# What Does a Helix Studded with Charge Ask of an Antibody?

Midway along a helix sits an arginine, with a second arginine before it and lysines on either side. What should an antibody place against so much positive charge, when the same surface also offers acidic residues, a tyrosine and a methionine? The target is a coiled-coil protein from Entamoeba histolytica, and the binder is an antibody Fv made of VH and VL.

Every verdict on binding below is read from predicted structures; nobody has measured any of it.

Target: MVGLSKADVRRTFKTYAMGKNVITVDDAYEMFRDMDDGFKKTIDEFKVDFEQFDENKDEVLDVEEVWKLYKHYYPDEEY

Starting design: VH: QVQLQESGAEVMKPGASVKISCKATGYTYTFLGAEWMKQRPGGGLEYIGEINLKKQSGYYNEKFKGKATFTADTSSNTAYMQLSSLTSEDSAVYYCARTMFVVDYWGQGTTLTVSS VL: DIELTQSPATLSVTPGDSVSLSCRASQSVEDDLHWYQQKSHEPPRLLIKYINERESGIPSRFSGSGSGTDFTLSINSVETEDFGMYFCGQTYDYLSTFGGGTKLEIK

Predicted starting complex, target first:
């Protein structure tokens, strides 16, 4: 499912972060695969992209960083 | 159009258990997160908890640990909540709601009446 | 737990009046604050998400504002179908909570 609003991505983030304010690479990978049946990246390819948005290099992303990663993959969608 | 269909109203005796279902239809994504809420007469909403259908794991409001148990069947997009050891305090309307997105779809509610 | 305090508990108004409903959080919920309407014998309906984003099909007379801990739902020119209960709810914390509600009733 693509074309999600920022609000939809925030809620999905909460579900996959399991109540935390940050998400690991493994949980984020599962999230993106579940949001989009056509998501084709391997975990290794996804990790490279994930790390580009990890501003403080702590191996997790917060919800704002996940939103930026989402927009990186779906830049032409109306939000 | 997404719909959440809850199971029908229940009349139960104290000490019994009940299992309420919540089936999602009109939706194509593979995994369903469900939230559960309780509303007693006179109106306040209490969050009971939620289940992630893919992980088959739930997070419970501390007030409902030991009272509520969540399960799910991902093949049918159905979430379940079991309430055990029923008392009159459990008489309420129980709603399920979608978790995967901002709570924008609510079930019709399941009325539970516990009386002797 | 994050407590949401709604005020007033009841608003009695005549159709055509404009009203504001308050929701105050015990700690910051950033923009994770949502408004629901509940009419008698119906489930709640999402009106506004993330402070000020109206759901599809919600009339423009409904608007939301605020930030952090103080939030307002405004209804400009109340119509007869608007009478009912209004709840705020937060999803900032994993364990969501709701306010106690404001009843909007005909004067």
């Amino acid at each position: 499912m693509v074309g999600l609003s920022k609000a939809d991505v925030r809620r999905t983030f909460k579900t996959y972060a399991m109540g935390k304010n940050v998400i690991t690479v493994d949980d984020a990978y599962e999230m993106f695969r579940d949001m989009d049946d056509g998501f084709k990246k391997t975990i290794d390819e996804f990790k490279v992209d994930f790390e580009q948005f990890d501003e403080n290099k702590d191996e997790v992303l917060d919800v704002e960083e996940v939103w930026k990663l989402y927009k990186h993959y779906y830049p032409d969608e109306e939000y | 159009q997404v719909q959440l269909q809850e199971s029908g109203a229940e009349v139960m005796k104290p000490g019994a258990s009940v299992k309420i279902s919540c089936k999602a239809t009109g939706y194509t994504y593979t995994f369903l997160g469900a939230e559960w809420m309780k509303q007693r007469p006179g109106g306040g909403l209490e969050y009971i908890g939620e289940i992630n259908l893919k992980k088959q794991s739930g997070y419970y409001n501390e007030k409902f640990k030991g009272k509520a148990t969540f399960t799910a069947d991902t093949s049918s997009n159905t979430a379940y909540m079991q309430l055990s050891s029923l008392t009159s305090e459990d008489s309420a309307v129980y709603y399920c709601a979608r978790t995967m997105f901002v709570v924008d779809y609510w079930g019709q509610g399941t009325t539970l009446t516990v009386s002797s | 737990d994050i407590e949401l305090t709604q005020s007033p508990a009841t608003l009695s108004v005549t159709p055509g009046d404009s009203v504001s409903l308050s929701c105050r959080a015990s700690q910051s919920v950033e923009d994770d604050l949502h408004w629901y309407q509940q009419k008698s014998h119906e489930p709640p309906r999402l009106l506004i998400k993330y402070i000020n984003e109206r759901e599809s099909g919600i009339p423009s007379r409904f608007s939301g504002s605020g930030s952090g801990t103080d939030f307002t739902l405004s209804i400009n020119s109340v119509e007869t179908e608007d009478f009912g209960m209004y709840f705020c709810g937060q999803t900032y914390d994993y364990l969501s909570t709701f306010g106690g509600g404001t009843k909007l009733e005909i004067k």

Numbering runs sequentially along each chain shown. The arginine above is Arg11, and its neighbours include Lys6, Arg10 and Lys14. Asp27, Glu30 and Asp34 supply negative charge, while Tyr16 and Met18 are larger, less polar features. The starting design, the first current lead, has no reliable predicted placement on this surface. Each round tests replacements on the current lead.

## Round 1: VH Val102Ile

Problem: Residue 102 lies in CDR-H3. What happens when valine gives way to isoleucine, a slightly larger side chain of the same oily kind?

Solution: Predicted binding is unchanged, and the current lead stays. Neither residue has a dependable modelled contact, so the round says little about position 102. The replacement is chemically mild, which may be why nothing moves.

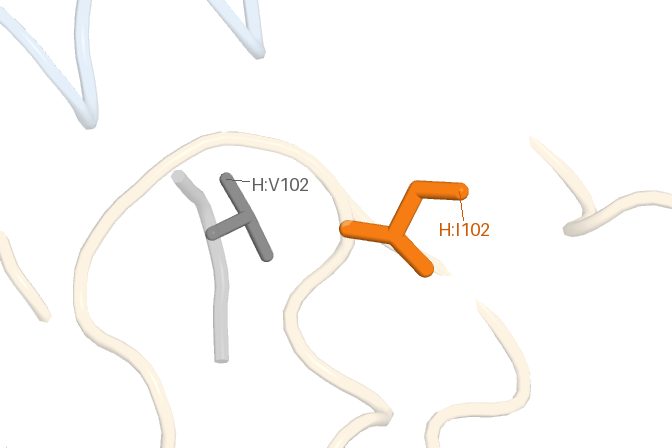
VH Val102Ile in close-up, with the old side chain gray, the new one orange and no target residue close enough to be drawn in blue. Throughout, dashed lines are the polar contacts of just the one model drawn; the description keeps to bonds found in a majority of the models.

## Round 2: VH Glu50Leu

Problem: In CDR-H2, Glu50 is replaced by leucine. Does the site prefer a negative charge here, or a greasy side chain?

Solution: The complex is predicted to be stabilized, and Leu50 is carried forward. Glu50 had no reliable placement, whereas Leu50 rests against the target's Met18. A plausible reason is that two nonpolar side chains suit each other better than a charge beside methionine.

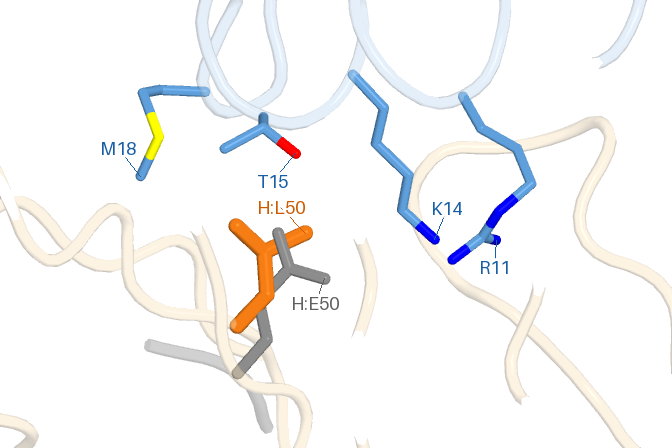
VH Glu50Leu in close-up, with target residues Arg11, Lys14, Thr15 and Met18.

## Round 3: VH Phe101Val

Problem: Phe101 sits in CDR-H3. Can valine, also nonpolar but much smaller and without a ring, do its job?

Solution: This variant is predicted to bind more weakly, so Phe101 stays. In the current lead, Phe101 lies against Leu4 and Asp8, and its backbone hydrogen-bonds to Arg11. With Val101 those contacts have no reliable counterpart. Valine is probably too small to cover the same surface.

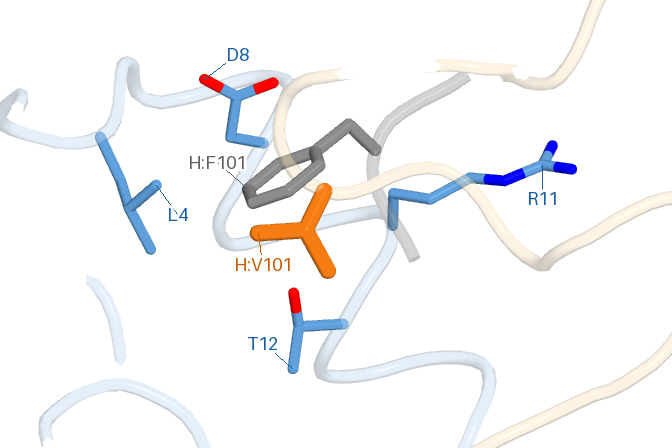
VH Phe101Val in close-up, with target residues Leu4, Asp8, Arg11 and Thr12.

## Round 4: VH Asp104Gln

Problem: Further along CDR-H3, Asp104 becomes glutamine. The negative charge goes, but polarity remains. Does the interface notice?

Solution: The modelled interface neither improves nor deteriorates, and Asp104 is kept. Aspartate has no steady contact with the target, and Gln104 only grazes Arg11. Little was there to lose, and little is gained.

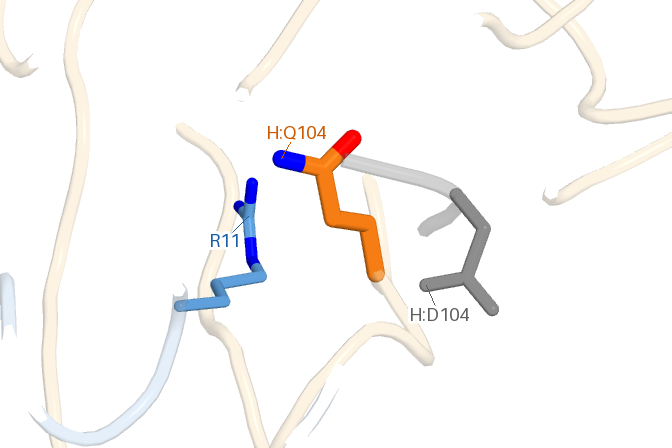
VH Asp104Gln in close-up, with target residue Arg11.

## Round 5: VL Thr91Leu/Asp93Ser

Problem: Two CDR-L3 residues change together. Thr91 becomes the larger, oilier leucine, and Asp93 becomes serine, small and uncharged. What is the joint effect?

Solution: Predicted binding is improved, and both replacements enter the current lead. Residue 91 lies against Arg11 before and after. At 93, a marginal touch on Lys14 becomes a hydrogen bond from the serine's backbone. That bond may help, but the pair was never split, so neither replacement can claim the gain.

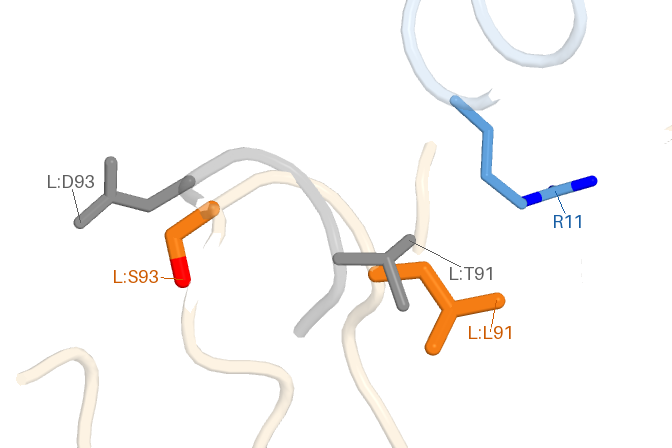
VL Thr91Leu/Asp93Ser in close-up, with target residue Arg11.

## Round 6: VH Gln56Gly/VL Tyr94Gly

Problem: Glycine replaces Gln56 in CDR-H2 and Tyr94 in CDR-L3, removing both side chains. How much were they worth?

Solution: The complex is predicted to be destabilized, and neither glycine is kept. Position 56 has no steady contact in either version. Tyr94, however, lies along Lys14, Ala17, Met18 and Gly19, its side chain hydrogen-bonds to the backbone of Gly19 and Lys20, and its own backbone bonds to Lys14. Gly94 only brushes Lys14. Contacts from VH Leu32, VH Leu50 and VL Asp32 vanish too. Losing the tyrosine ring is the likelier cause, though the replacements came together.

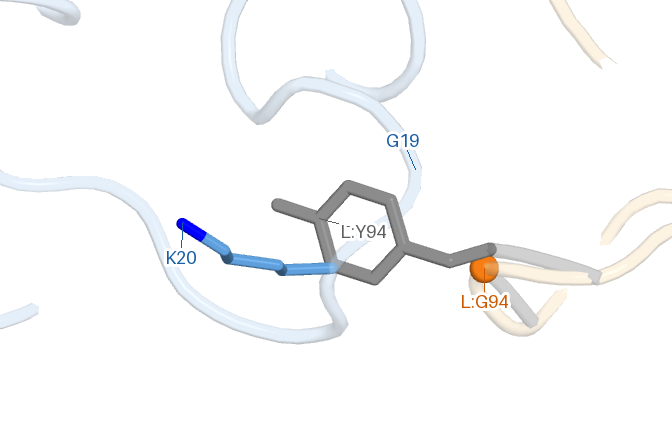
VL Tyr94Gly, from the paired replacement, in close-up with target residues Gly19 and Lys20.

## Round 7: VH Leu50Ile/VL Tyr94Thr

Problem: Leu50 becomes isoleucine, the same size but branched differently. Tyr94 becomes threonine, which keeps a hydroxyl but loses the ring. Is that close enough?

Solution: Predicted binding is reduced, so leucine and tyrosine remain. Leu50 rests on Lys14 and Met18, while Ile50 makes only light contact with Thr15 and Met18. Thr94 keeps the contact with Gly19 but none of tyrosine's hydrogen bonds. Both positions lose contact, so the blame cannot be divided.

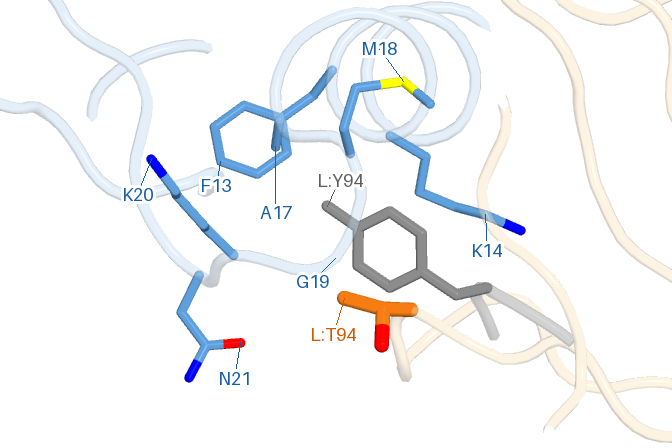
VL Tyr94Thr, from the paired replacement, in close-up with target residues Phe13, Lys14, Ala17, Met18, Gly19, Lys20 and Asn21.

## Round 8: VH Lys55Ile

Problem: Lys55 in CDR-H2 is replaced by isoleucine. Near a target with acidic patches, what does giving up a positive charge cost?

Solution: On balance, nothing: predicted binding is unchanged, and Lys55 stays in the current lead. The lysine's salt bridge with Asp27 disappears, but Ile55 lies against Tyr16 instead. Elsewhere some contacts are lost, and VL Tyr92 gains a backbone hydrogen bond to Lys14. One kind of contact may simply offset another.

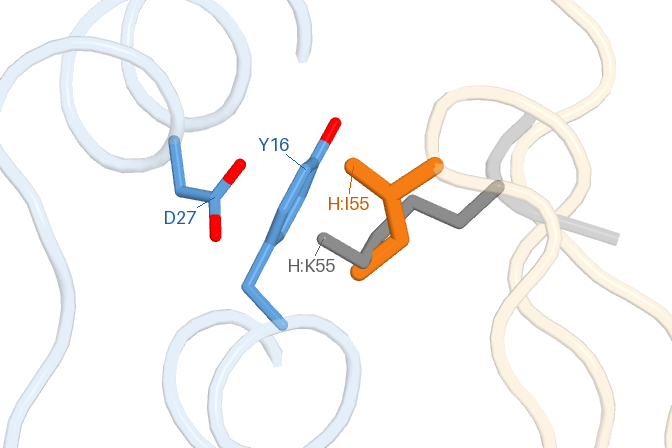
VH Lys55Ile in close-up, with target residues Tyr16 and Asp27.

## Round 9: VH Leu32Phe

Problem: Leu32 in CDR-H1 becomes phenylalanine, bulkier and aromatic. Is there a use for the ring?

Solution: None that the prediction detects; binding is modelled as unchanged, and Leu32 remains. Leucine rests against Asp34, while Phe32 makes only slight contact with Thr15. The lost contact seems to carry little weight by itself.

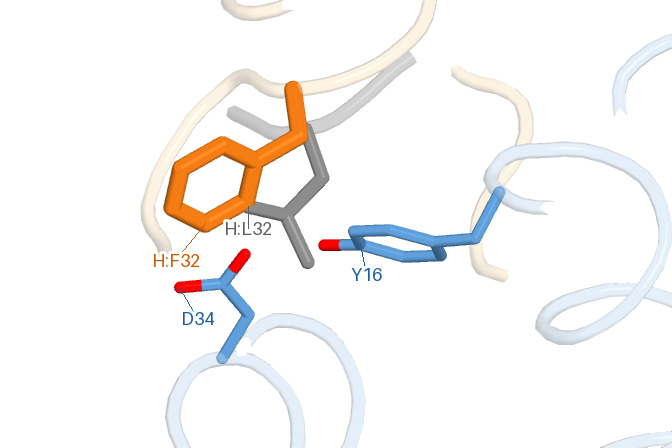
VH Leu32Phe in close-up, with target residues Tyr16 and Asp34.

## Round 10: VH Tyr29Leu/Leu32Phe

Problem: Leu32Phe returns, now joined by Tyr29Leu, also in CDR-H1. What does trading tyrosine's polar ring for leucine add?

Solution: The modelled interface deteriorates severely, and neither replacement is kept. Tyr29 only skims Met1 and Asp37, yet the double variant has no reliable placement at all. Because Leu32Phe alone was neutral, suspicion falls on Tyr29Leu or on the combination. Such light contacts do not explain so large a loss.

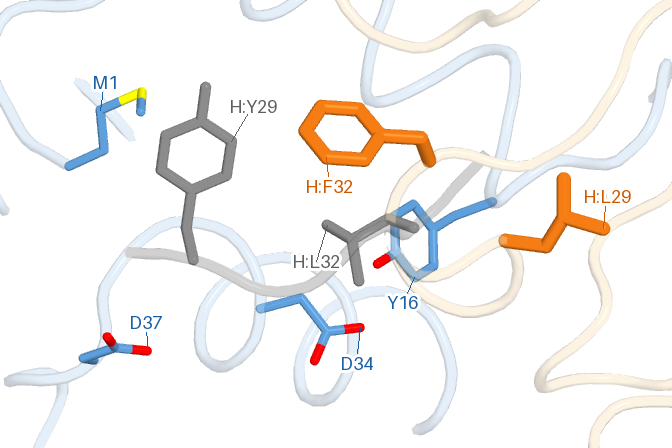
VH Tyr29Leu/Leu32Phe in close-up, with target residues Met1, Tyr16, Asp34 and Asp37.

## Round 11: VH Phe101Val/VL Tyr94Gly

Problem: Two large aromatic residues shrink at once, one in CDR-H3 and one in CDR-L3. Can the rest of the interface compensate?

Solution: It does not; the variant is predicted to bind more weakly, and both aromatics stay. Val101 keeps the backbone hydrogen bond to Arg11 but loses phenylalanine's contact with Met1 and Leu4. Gly94 keeps only a backbone hydrogen bond, now to Asn21. The whole pose shifts, which fits the loss of two bulky anchors but hides their separate shares.

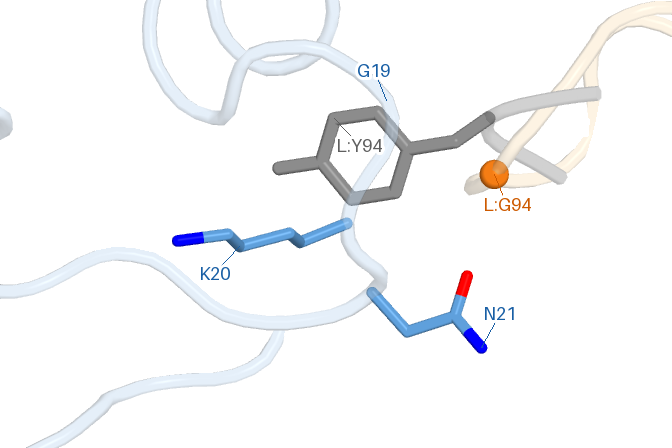
VL Tyr94Gly, from the paired replacement, in close-up with target residues Gly19, Lys20 and Asn21.

## Round 12: VL Tyr94Arg

Problem: Now position 94 changes alone, to arginine. It is long and can hydrogen-bond, but it is charged and has no aromatic ring. Is reach enough?

Solution: Apparently not, since the complex is predicted to be destabilized and Tyr94 is retained. Arg94 touches Gly19 but loses tyrosine's other contacts, including the hydrogen bonds to the backbone of Gly19 and Lys20. VH Lys54 gains contact with Glu30, without rescuing the result. Glycine, threonine and arginine all lack the ring, which may be what matters.

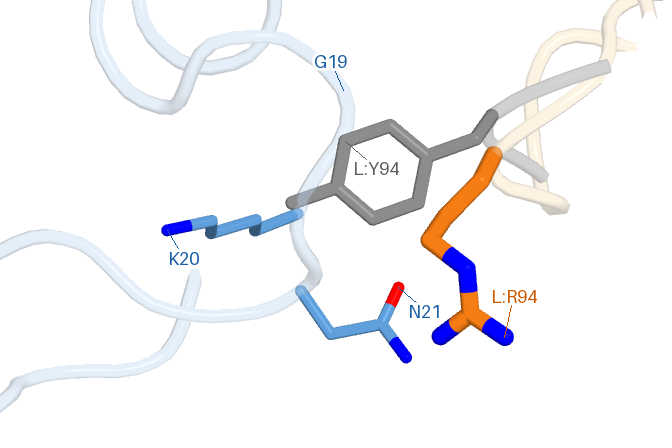
VL Tyr94Arg in close-up, with target residues Gly19, Lys20 and Asn21.

## Round 13: VH Lys54Arg

Problem: Lys54 in CDR-H2 becomes arginine, so the positive charge stays while the side chain grows. Does the acidic side of the target respond?

Solution: Predicted binding holds level, and Lys54 is kept. Lysine forms a salt bridge with Asp34; Arg54 reaches both Asp34 and Glu30. The extra salt bridge brings no predicted gain, perhaps because the charge was already well matched.

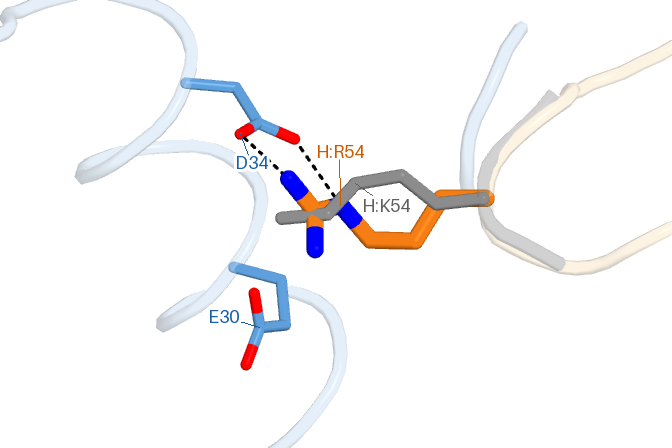
VH Lys54Arg in close-up, with target residues Glu30 and Asp34.

## Round 14: VH Val103Glu

Problem: In CDR-H3, Val103 becomes glutamate, turning a small nonpolar side chain into a negative one. Will it find a partner?

Solution: The variant is predicted to bind more tightly, and Glu103 joins the current lead. Yet the contacts do not explain why. Val103 had no steady contact, Glu103 sits near the like-charged Asp8, and Phe101's backbone hydrogen bond to Arg11 is lost.

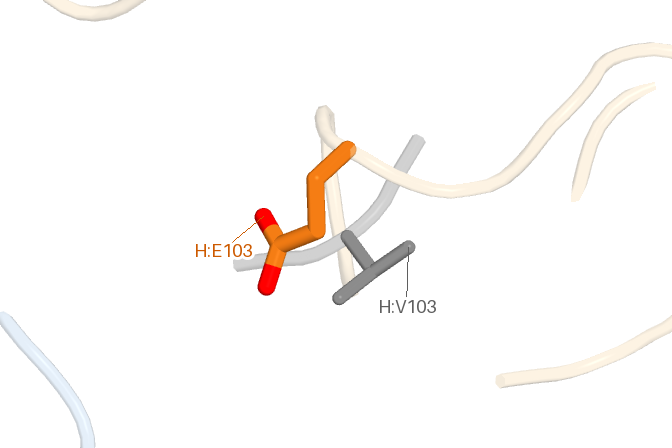
VH Val103Glu in close-up, with no target residue close enough to be drawn.

## Round 15: VL Tyr50Arg/Ser96Glu

Problem: Tyr50 in CDR-L2 becomes arginine, and Ser96 in CDR-L3 becomes glutamate. One adds positive charge, the other negative. How does the basic helix take them?

Solution: The modelled interface improves, and both replacements are carried forward. Tyr50 touched Ala7 and hydrogen-bonded to Asp8 and Arg11; Arg50 lies against Ser5 and Ala7. Ser96 merely grazed Lys14, whereas Glu96 forms salt bridges with Lys14 and Arg11. VH Glu35 also gains a salt bridge with Arg11, although VL Asp32 loses one. Opposite charge at 96 is a likely contributor, but the pair was not separated.

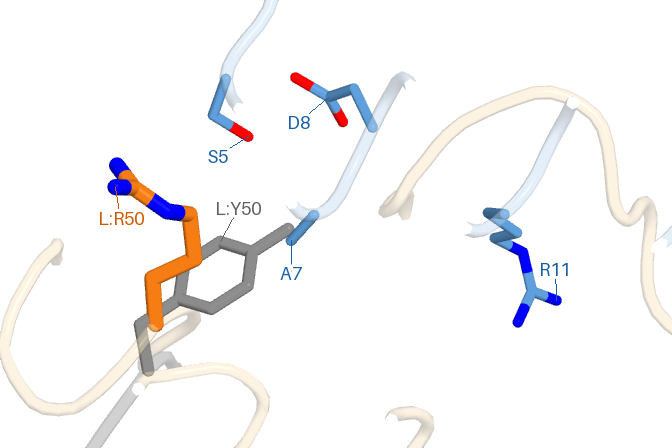
VL Tyr50Arg, from the paired replacement, in close-up with target residues Ser5, Ala7, Asp8 and Arg11.

## Round 16: VH Thr30Lys/VL Leu91Asp

Problem: Thr30 in CDR-H1 becomes lysine, and Leu91 in CDR-L3 becomes aspartate. Each could meet an opposite charge. Should more salt bridges mean better binding?

Solution: Not here: predicted binding is reduced, and both replacements are dropped. The salt bridges do form, Lys30 with Asp37 and Asp91 with Arg11. But Leu91's nonpolar contact with Arg11 and its backbone hydrogen bond to Lys14 are gone, as are contacts from VH Lys54 and Tyr59. The new charges probably do not repay those losses, though the two effects remain entangled.

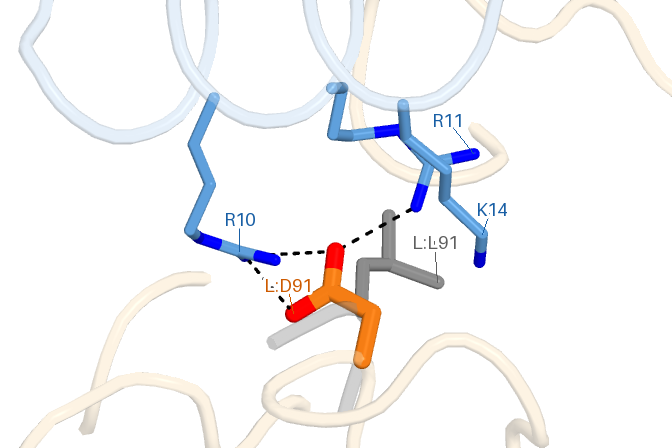
VL Leu91Asp, from the paired replacement, in close-up with target residues Arg10, Arg11 and Lys14.

## The Final Design

The overall best is the lead from Round 15. It carries VH Glu50Leu/Val103Glu and VL Tyr50Arg/Thr91Leu/Asp93Ser/Ser96Glu, and it is predicted to bind far more tightly than the start, with a confident modelled interface.

Final design: VH: QVQLQESGAEVMKPGASVKISCKATGYTYTFLGAEWMKQRPGGGLEYIGLINLKKQSGYYNEKFKGKATFTADTSSNTAYMQLSSLTSEDSAVYYCARTMFVEDYWGQGTTLTVSS VL: DIELTQSPATLSVTPGDSVSLSCRASQSVEDDLHWYQQKSHEPPRLLIKRINERESGIPSRFSGSGSGTDFTLSINSVETEDFGMYFCGQLYSYLETFGGGTKLEIK

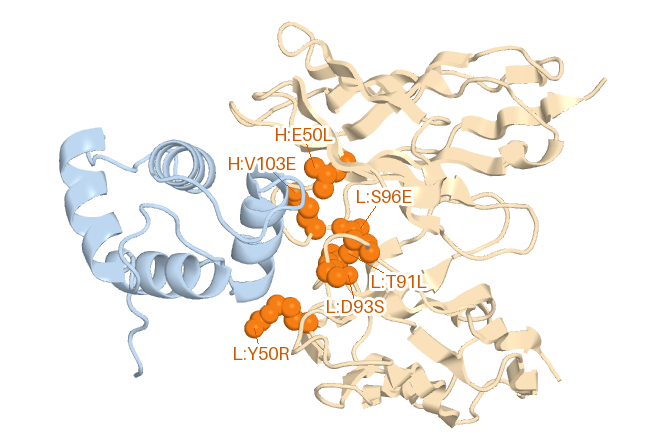
The whole final complex, with the target pale blue, the binder pale orange and the side chains that differ from the start shown as orange spheres.

## What This Target Wants from a Binder

The predictions favor a large aromatic residue at two places. VL Tyr94 covers Lys14, Met18, Gly19 and Lys20, and every replacement tried there comes with weaker predicted binding, including arginine on its own. VH Phe101 fills the area around Leu4, Asp8 and Met35, and valine is a poor substitute.

They also favor leucine at VH 50, beside Thr15 and Met18. Glutamate is worse there, and isoleucine is doubtful, having been tried only alongside a change at Tyr94. Leucine at VL 91 looks sound against Arg11, though it was always tested in company.

Charge pays where it meets its opposite without displacing a good contact. VL Glu96 and VH Glu35 face the basic helix, while VH Lys54 and Lys55 face Asp27, Glu30 and Asp34. Even so, arginine at 54 and isoleucine at 55 do equally well, so those salt bridges are not strict requirements. The benefit of VH Glu103 is still unexplained.

What should be avoided is shrinking the aromatic anchors, trading a well-packed side chain for a salt bridge, or altering VH Tyr29 casually, since the one variant that changed it collapsed in the prediction.